Mutations in a minibinder against a Nocardioides hydrolase

The target was an alpha/beta fold hydrolase from Nocardioides.

Target sequence: MTAAGPPLVERHVVRVGGGGSVHLRAVAMDGDAGGDASAVPPLVLVHQSPLSSRRFTPLLAELGSWTRALAPDTPGYGDSPPLATETTVDDLAATLWAAIDAMAAGPVRILGRATGAVLAAAMTADRPDRVRHLVLHGVPLYTAEEAQSRLRDFAPPYVPDEEGTHLQWIWQRVRGEYPWAPPELVTSFVADYLAAGPDFATAYRAMWRYNLDDALRTIGDANVRTTLLAGGRDRIGFMHERARRRITWADERVLPEATDFVAEQDPVGFSRLLREVFAEEHLSGHER

Starting binder sequence: MIDFEGLTPAEAFEKLAEYFRENFPGADLDDLDPDAFDSPEEAFQAFYQRFYQYLFDGSGLSFEEQQEQLKQMYALYKQLKKQ

Predicted complex (target, then binder):
């Protein structure tokens, strides 16, 4: 066994116009991976709100053995400043493309997780010819009634107070949303909540206002290769059946043991799964 | 409080179902099969997905009430895991 470790995960800050910037985590493809690195489209990873590209760090380290990968922080999250104007999915998608354009030319593959799946779909609908393969990991499909209910009732900004009680509140919320996560990972999630600031729900509200159905129709009409990933231990796993019924052109992969945090839970296995998904791009429906 | 010691997966399922009916009456449990689970933890995961869907699908709960429900759900998980 060679002693070569996984490629280093690099951090970049790129300009995106209007005085804005986007922070990214990235990995270069290892020269020892075999094959022509320039022929492999980079994989773009879009994180769920209110977390950040930090969630992909261990996965990025594994991906570098076979692909270049880029994980931008959505504006307003992680180390990316918020948009200067009201946050919409279309503006987030355009800003993410500007960040990807600064890093890579040519076609890409995109994986989006939860809120990030909506952003990945919006990016793909905006530029279907740039997207070789769209992977939707837990894409949320809201009815109009559900979206309006969430816009009325979901998370107001938390209020920092003199005693720091908002920190315990954030801990308790994250703890309850991720019962399976070890305390070290919960701590890392809380750091992302704090980085997003008191109004961590900004991207959620943009999502609930967005016409995802139109984006999906555009993606289907453009014949963009699409894969749905479902985790059996994902807290929003009930959305997968909705996704299967709506996104009928997509291939499906189900990971029965995968949680909301599969990229941290099993980065080796998830990287291998993604490699298998992308290797099948040349197959015309034959088994494999 | 639920004591999971010594329970079969089906017995644990029934205790969880009773707890959920008492504490989360809006959650839809009708499609859960008591015999489908290999462990109490697996049963909890299925109930948790229904609980989260309930909060997510417009339970009518205020944000503070939703926060309290998440706290209660984690406390239940801790009991199952023996704290």
């Amino acid at each position: 066994m060679t002693a070569a470790g996984p490629p280093l995960v690099e951090r970049h800050v790129v300009r995106v116009g209007g005085g804005g910037s986007v922070h990214l985590r990235a990995v270069a493809m290892d020269g020892d991976a075999g094959g022509d690195a320039s022929a492999v489209p980079p994989l773009v990873l879009v994180h769920q709100s209110p977390l950040s590209s930090r969630r992909f760090t261990p996965l990025l380290a594994e991906l570098g053995s076979w692909t270049r990968a880029l994980a931008p922080d959505t504006p307003g999250y992680g180390d990316s400043p918020p948009l200067a104007t009201e946050t919409t999915v279309d503006d987030l998608a355009a800003t993410l493309w500007a960040a990807i354009d600064a890093m890579a030319a040519g076609p890409v593959r995109i994986l989006g997780r939860a809120t990030g799946a909506v952003l990945a779909a919006a990016m793909t609908a905006d530029r279907p010819d740039r997207v070789r393969h769209l992977v939707l990991h837990g894409v949320p499909l809201y009815t109009a009634e559900e979206a309006q209910s969430r816009l009325r009732d979901f998370a107001p900004p938390y209020v920092p107070d003199e005693e720091g009680t908002h920190l315990q509140w954030i801990w308790q919320r994250v703890r309850g949303e991720y019962p399976w996560a070890p305390p070290e990972l919960v701590t890392s999630f809380v750091a992302d909540y704090l980085a997003a600031g008191p109004d961590f729900a900004t991207a959620y509200r943009a999502m609930w206002r967005y016409n995802l159905d139109d984006a999906l129709r555009t993606i289907g009409d453009a014949n963009v290769r699409t894969t749905l990933l479902a985790g059996g231990r994902d807290r929003i796993g009930f959305m997968h059946e909705r996704a299967r019924r709506r996104i009928t052109w997509a291939d499906e992969r189900v990971l029965p043991e995968a949680t909301d945090f599969v990229a941290e839970q099993d980065p080796v296995g998830f990287s291998r799964l993604l490699r298998e998904v992308f290797a099948e791009e040349h197959l015309s429906g034959h088994e494999r | 409080m639920i004591d999971f010691e010594g329970l079969t997966p089906a017995e644990a399922f029934e205790k969880l179902a009773e707890y959920f009916r008492e504490n989360f009456p809006g959650a839809d449990l009708d499609d859960l099969d008591p015999d489908a689970f290999d462990s109490p933890e697996e049963a909890f995961q299925a109930f948790y997905q229904r609980f989260y869907q309930y909060l997510f699908d417009g339970s009518g709960l205020s944000f503070e009430e939703q926060q309290e429900q998440l706290k209660q759900m984690y406390a239940l998980y801790k009991q199952l895991k023996k704290q």

Every structure and every change in binding described here was predicted by computer, and none was measured.

Mutant 1. Tyr74Phe was predicted to make the binder far less sticky toward the target. Tyr74, in the binder's third helix, had rested against the target's Arg175 and Pro179, and with phenylalanine the complex could no longer be modelled with confidence. Only a hydroxyl had been removed, which suggested that this group mattered, although the packing alone did not explain so large a loss.

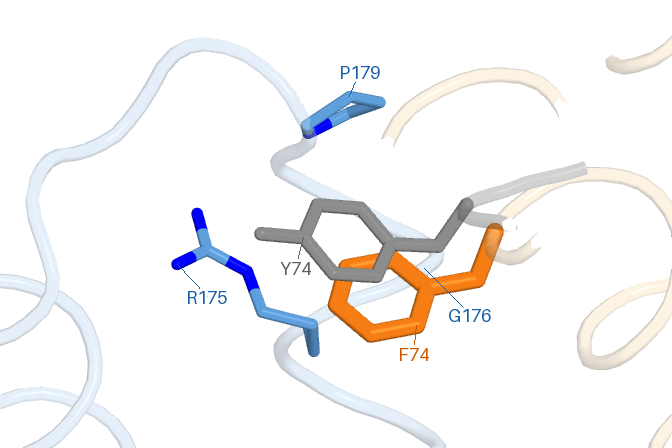
Tyr74Phe, laid onto the earlier design's pose, with the old side chain in gray, the new one in orange and the target's Arg175, Gly176 and Pro179 in blue. Here and below, any dashes link polar atoms that lie close in one sampled model; the text follows the consensus of the predictions, so the two can differ.

Mutant 2. The change was Gln67Tyr, and the modelled hold on the target loosened. In the third helix, glutamine had lain against the target's Trp169 and Arg173. Tyrosine kept that packing and reached Gln172 too, so lost contacts were not the explanation. Perhaps a rigid ring suited this largely polar patch less well than a flexible amide.

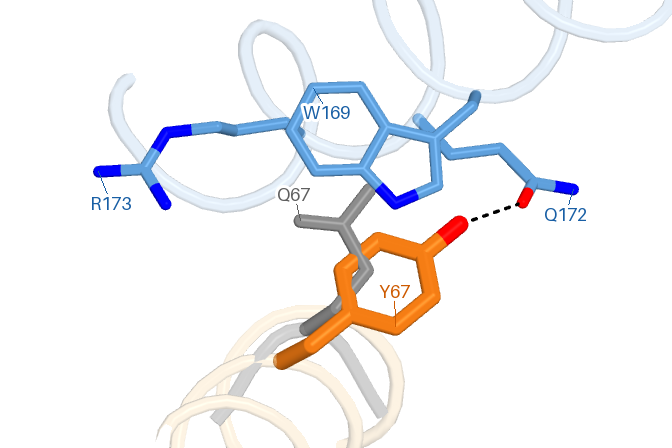
Gln67Tyr beside the target's Trp169, Gln172 and Arg173.

Mutant 3. Phe56Gln left predicted affinity about where it was. Phe56, in the second helix, had packed against the target's Tyr142, Phe238 and Met239, with its backbone hydrogen-bonded to Arg150. Glutamine kept the backbone bond and the Phe238 contact, lost Met239, and made side-chain hydrogen bonds to Tyr142 and Arg150. The polar gains apparently offset the lost hydrophobic packing, and the starting design remained the current lead.

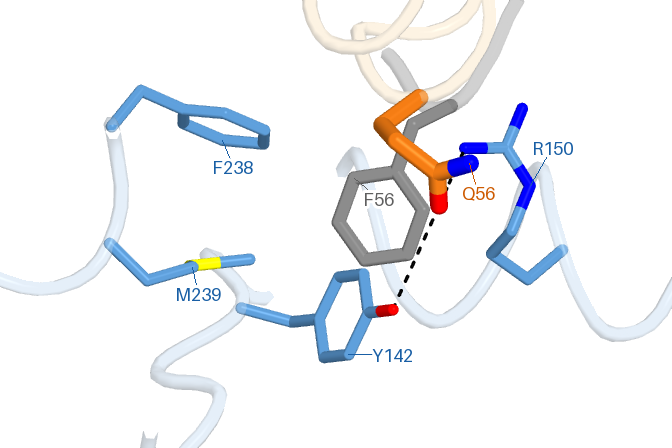
Phe56Gln among the target's Tyr142, Arg150, Phe238 and Met239.

Mutant 4. Asp57Thr rendered the binder stickier in the prediction. This second-helix aspartate had formed a salt bridge with the target's Arg242, but it also sat near the like-charged Glu146. Threonine gave up the bridge and packed against Glu146 and Phe238, so relief from repulsion may have been worth more than the ion pair. Elsewhere, the binder's Gln66 gained a hydrogen bond to the target's Arg150, its Phe56 reached Ile236, and its Phe63 left Arg173. This mutant became the current lead.

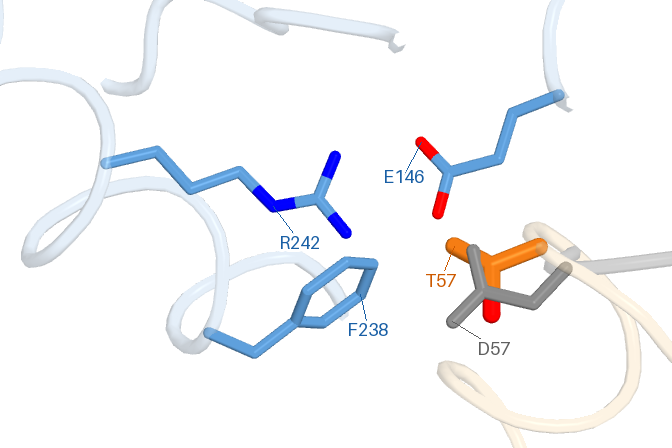
Asp57Thr with the target's Glu146, Phe238 and Arg242.

Mutant 5. Gln45Met and Phe63Asp came together, and the computed grip tightened. In the second helix, methionine kept glutamine's packing on the target's Trp180 and Arg233 but lost the hydrogen bond to Arg233. In the third, Phe63 had touched the target's Ala155, Pro156 and Trp169. Aspartate let go of Trp169 while adding a hydrogen bond to the Ala155 backbone and a salt bridge to Arg173. The binder's Phe44 also settled against the target's Pro179. Both the hydrophobic methionine and the charge pairing were plausible contributors, but neither mutation was tested alone. Both were carried into the current lead.

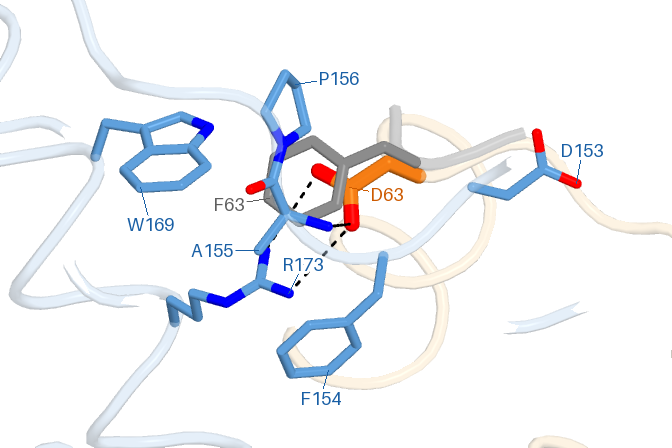
Phe63Asp near the target's Asp153 to Pro156, Trp169 and Arg173.

Mutant 6. With Gln53Glu, expected affinity stayed much the same. Both side chains lay against the target's Phe238 from the second helix, and the new charge found no partner. The contact probably relied on the carbon stem they share. The mutation was not kept.

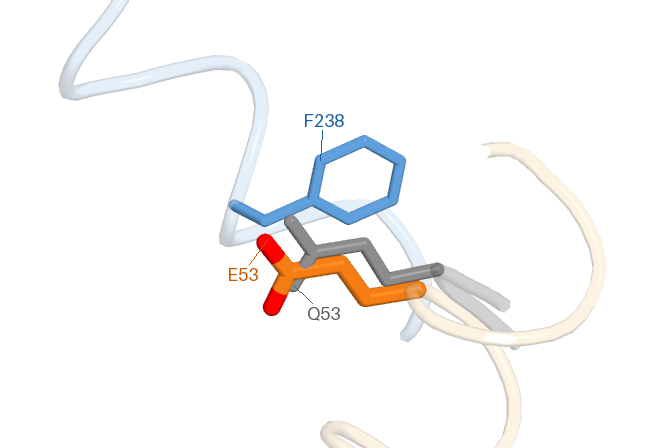
Gln53Glu against the target's Phe238.

Mutant 7. Tyr48Arg with Tyr77Lys left the binder far less sticky by prediction, and no reliable bound arrangement emerged. Tyr48, in the second helix, and Tyr77, in the third, had both packed on the target's Pro179 and Trp180. Tyr48 had also touched Arg235 and hydrogen-bonded to the backbone of Gly176 and Glu177. Flexible cations were probably poor substitutes for rings on a hydrophobic patch flanked by arginines, though the loss could not be assigned to either mutation.

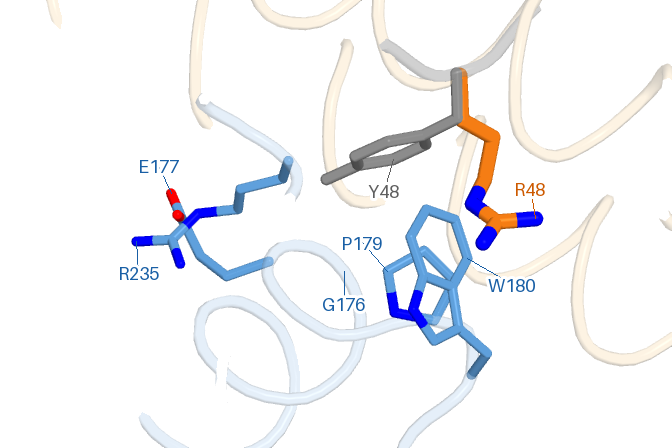
Tyr48Arg, laid onto the earlier design's pose, with the target's Gly176, Glu177, Pro179, Trp180 and Arg235.

Mutant 8. After Glu41Gln, the modelled hold was neither tighter nor looser. The glutamate, in the second helix, had only grazed the target's Trp180, and glutamine made no lasting contact. Some contacts shifted elsewhere, but this position seemed too peripheral for its charge to matter. The current lead stood.

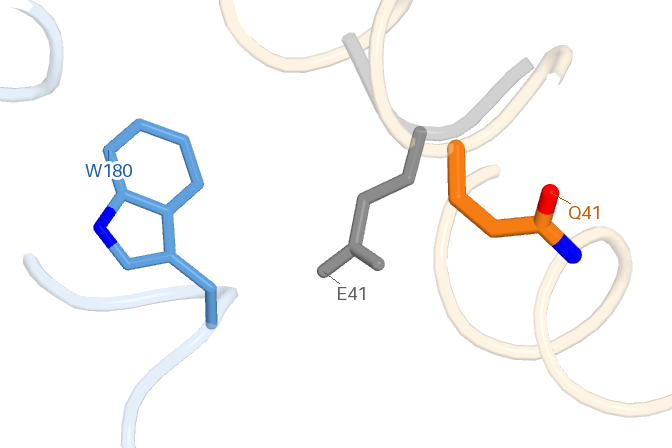
Glu41Gln near the target's Trp180.

Mutant 9. Gln53Arg had no clear effect on predicted affinity and was set aside. Arginine packed on the target's Phe238, just as glutamine and glutamate had. With neutral, negative and positive side chains faring alike, the site appeared indifferent to charge.

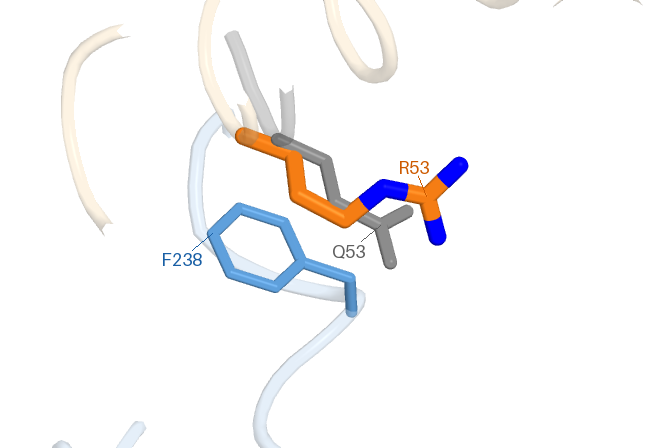
Gln53Arg against the target's Phe238.

Mutant 10. Phe56Gln, now made on a binder carrying Met45, Thr57 and Asp63, was predicted to increase stickiness. Phenylalanine had packed on the target's Tyr142, Ile236, Phe238 and Met239. Glutamine retained only the Phe238 packing and hydrogen-bonded to Tyr142. Farther off, the binder's Asp63 gained contact with the target's Phe154, and its Gln67 traded bonds to Trp169 and Arg173 for one to Glu177. Since the same mutation had been neutral earlier, its benefit presumably depended on the intervening changes. It joined the current lead.

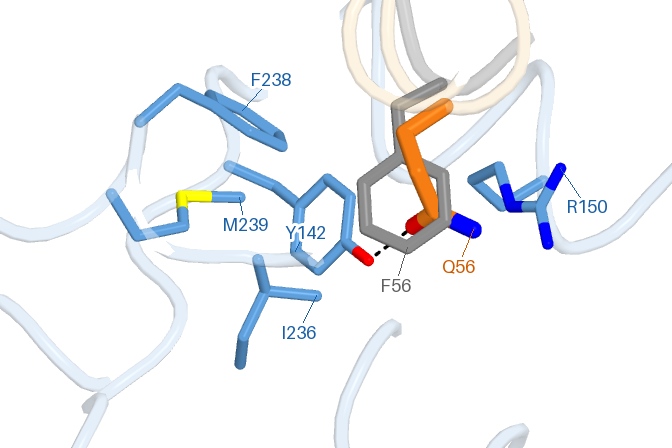
Phe56Gln with the target's Tyr142, Arg150, Ile236, Phe238 and Met239.

Mutant 11. The change to Phe44Met loosened the computed hold. From the second helix, the phenylalanine ring had covered the target's Pro179 and Trp180, whereas methionine only brushed Trp180. The binder's Gln67 also lost its bond to the target's Glu177. Hydrophobicity alone seemed insufficient here, perhaps because a flat ring fits better against proline and tryptophan.

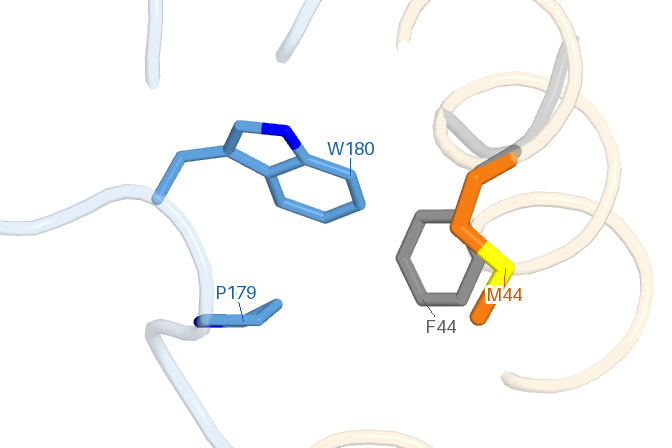
Phe44Met beside the target's Pro179 and Trp180.

Mutant 12. Tyr48Trp left expected affinity essentially unchanged. Tryptophan lost tyrosine's hydrogen bonds to the target backbone at Gly176 and Glu177, but stayed on Pro179 and Trp180 and added packing on Glu177 and Arg235. The binder's Phe44 lost its own contacts with Pro179 and Trp180. The larger ring may have made up for what it displaced, and the current lead kept tyrosine.

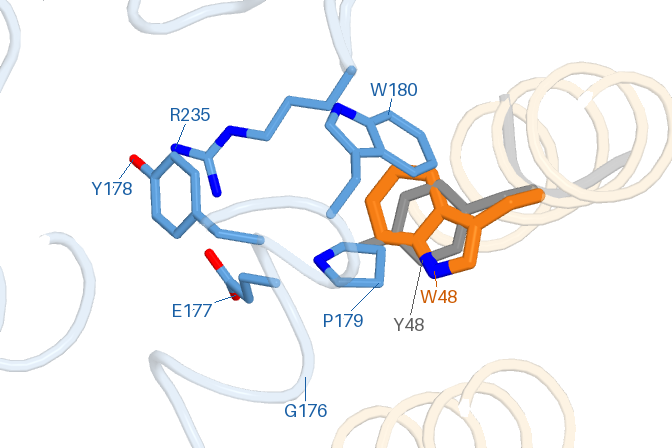
Tyr48Trp with the target's Gly176 to Trp180 and Arg235.

Mutant 13. Gln53Glu with Gly58Ala made the modelled binder no more or less sticky. Glutamate again rested on the target's Phe238, while the binder's loop position 58 had no steady contact as either glycine or alanine. Neither mutation was retained.

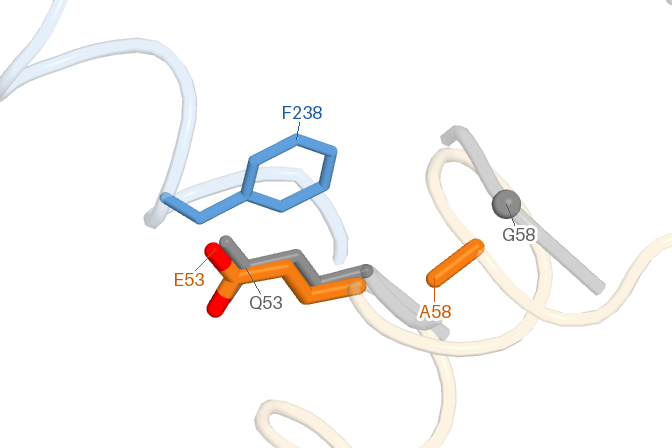
Gln53Glu and Gly58Ala, with the target's Phe238.

Mutant 14. The changes were Glu5Ile and Lys71Arg, and the predicted grip held about level. The binder's position 5, in a loop, stayed clear of the target. In the third helix, arginine packed on the target's Gln172, which lysine had scarcely reached, while the binder's Asp63 lost its bond to the Ala155 backbone. The added contact brought no evident net gain, and the current lead was unchanged.

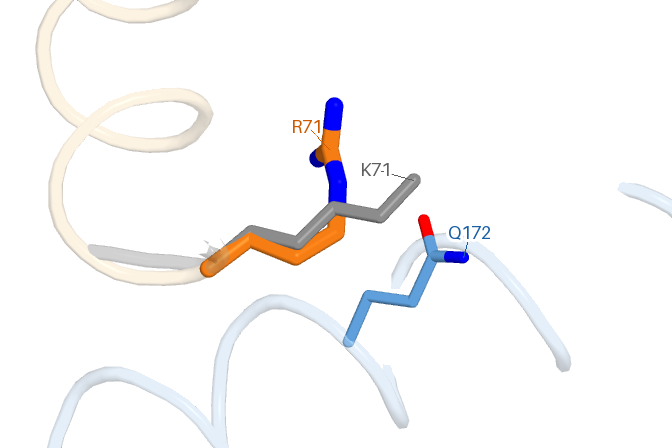
Lys71Arg beside the target's Gln172.

Mutant 15. Tyr52Glu weakened predicted affinity. This second-helix tyrosine had hydrogen-bonded to the target's Glu177 and Arg235 and packed against both and Ile236. Glutamate kept only packing on Arg235, with no salt bridge, and the binder's Gln67 lost its bond to Glu177. The shorter acid probably could not span the site and may have been repelled by Glu177.

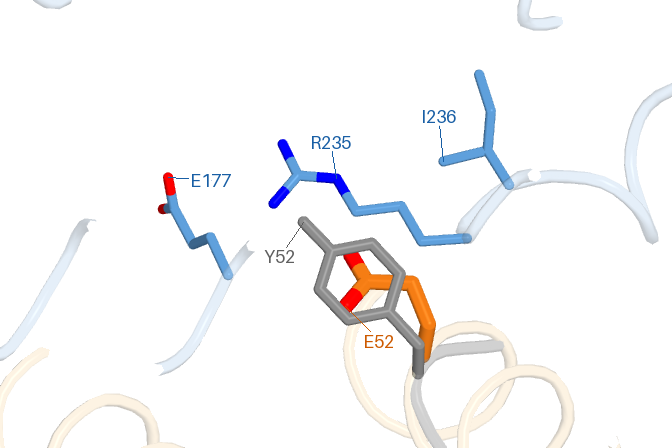
Tyr52Glu with the target's Glu177, Arg235 and Ile236.

The best design overall was mutant 10, carrying Gln45Met, Phe56Gln, Asp57Thr and Phe63Asp. It was predicted to bind far better than the starting design, with a confidently modelled interface.

Final binder sequence: MIDFEGLTPAEAFEKLAEYFRENFPGADLDDLDPDAFDSPEEAFMAFYQRFYQYLQTGSGLSDEEQQEQLKQMYALYKQLKKQ

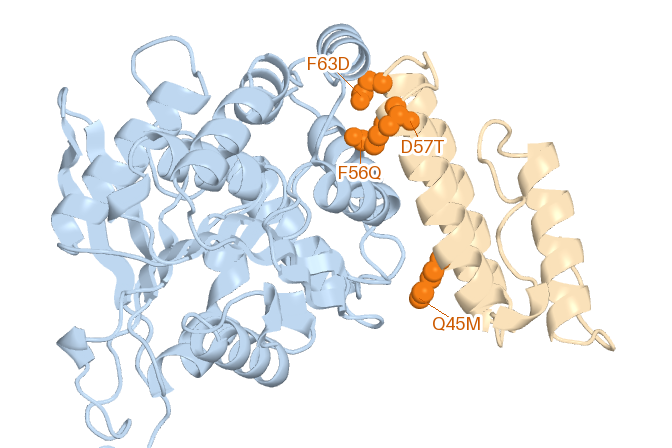
The whole final complex, with the target in pale blue, the binder in pale orange and the side chains that differ from the start as orange spheres.

The predictions favored aromatic rings around the target's Pro179 and Trp180, supplied by the binder's Phe44, Tyr48 and Tyr77, with tryptophan tolerated at 48. They favored tyrosine at binder position 52, spanning the target's Glu177 and Arg235, and at 74, which in the final model hydrogen-bonded to Arg175.

Beyond those rings, the preferred binder side chains were mostly polar: a neutral threonine at 57 beside the target's Glu146, glutamine at 56 facing Tyr142 once the other changes were present, and glutamine at 67 by Arg173 and Glu177. Met45 and Asp63 were favored as a pair, the aspartate meeting the target's Arg173. The binder's Gln49, Gln66 and Leu70 also made contact but were never varied, while position 53 accepted either charge.

The changes to avoid, by these predictions, were removing the hydroxyl at binder position 74, placing cations at 48 and 77 together, exchanging the ring at 44 for methionine, putting tyrosine at 67, and setting an acid at 52 or 57, near the target's own glutamates.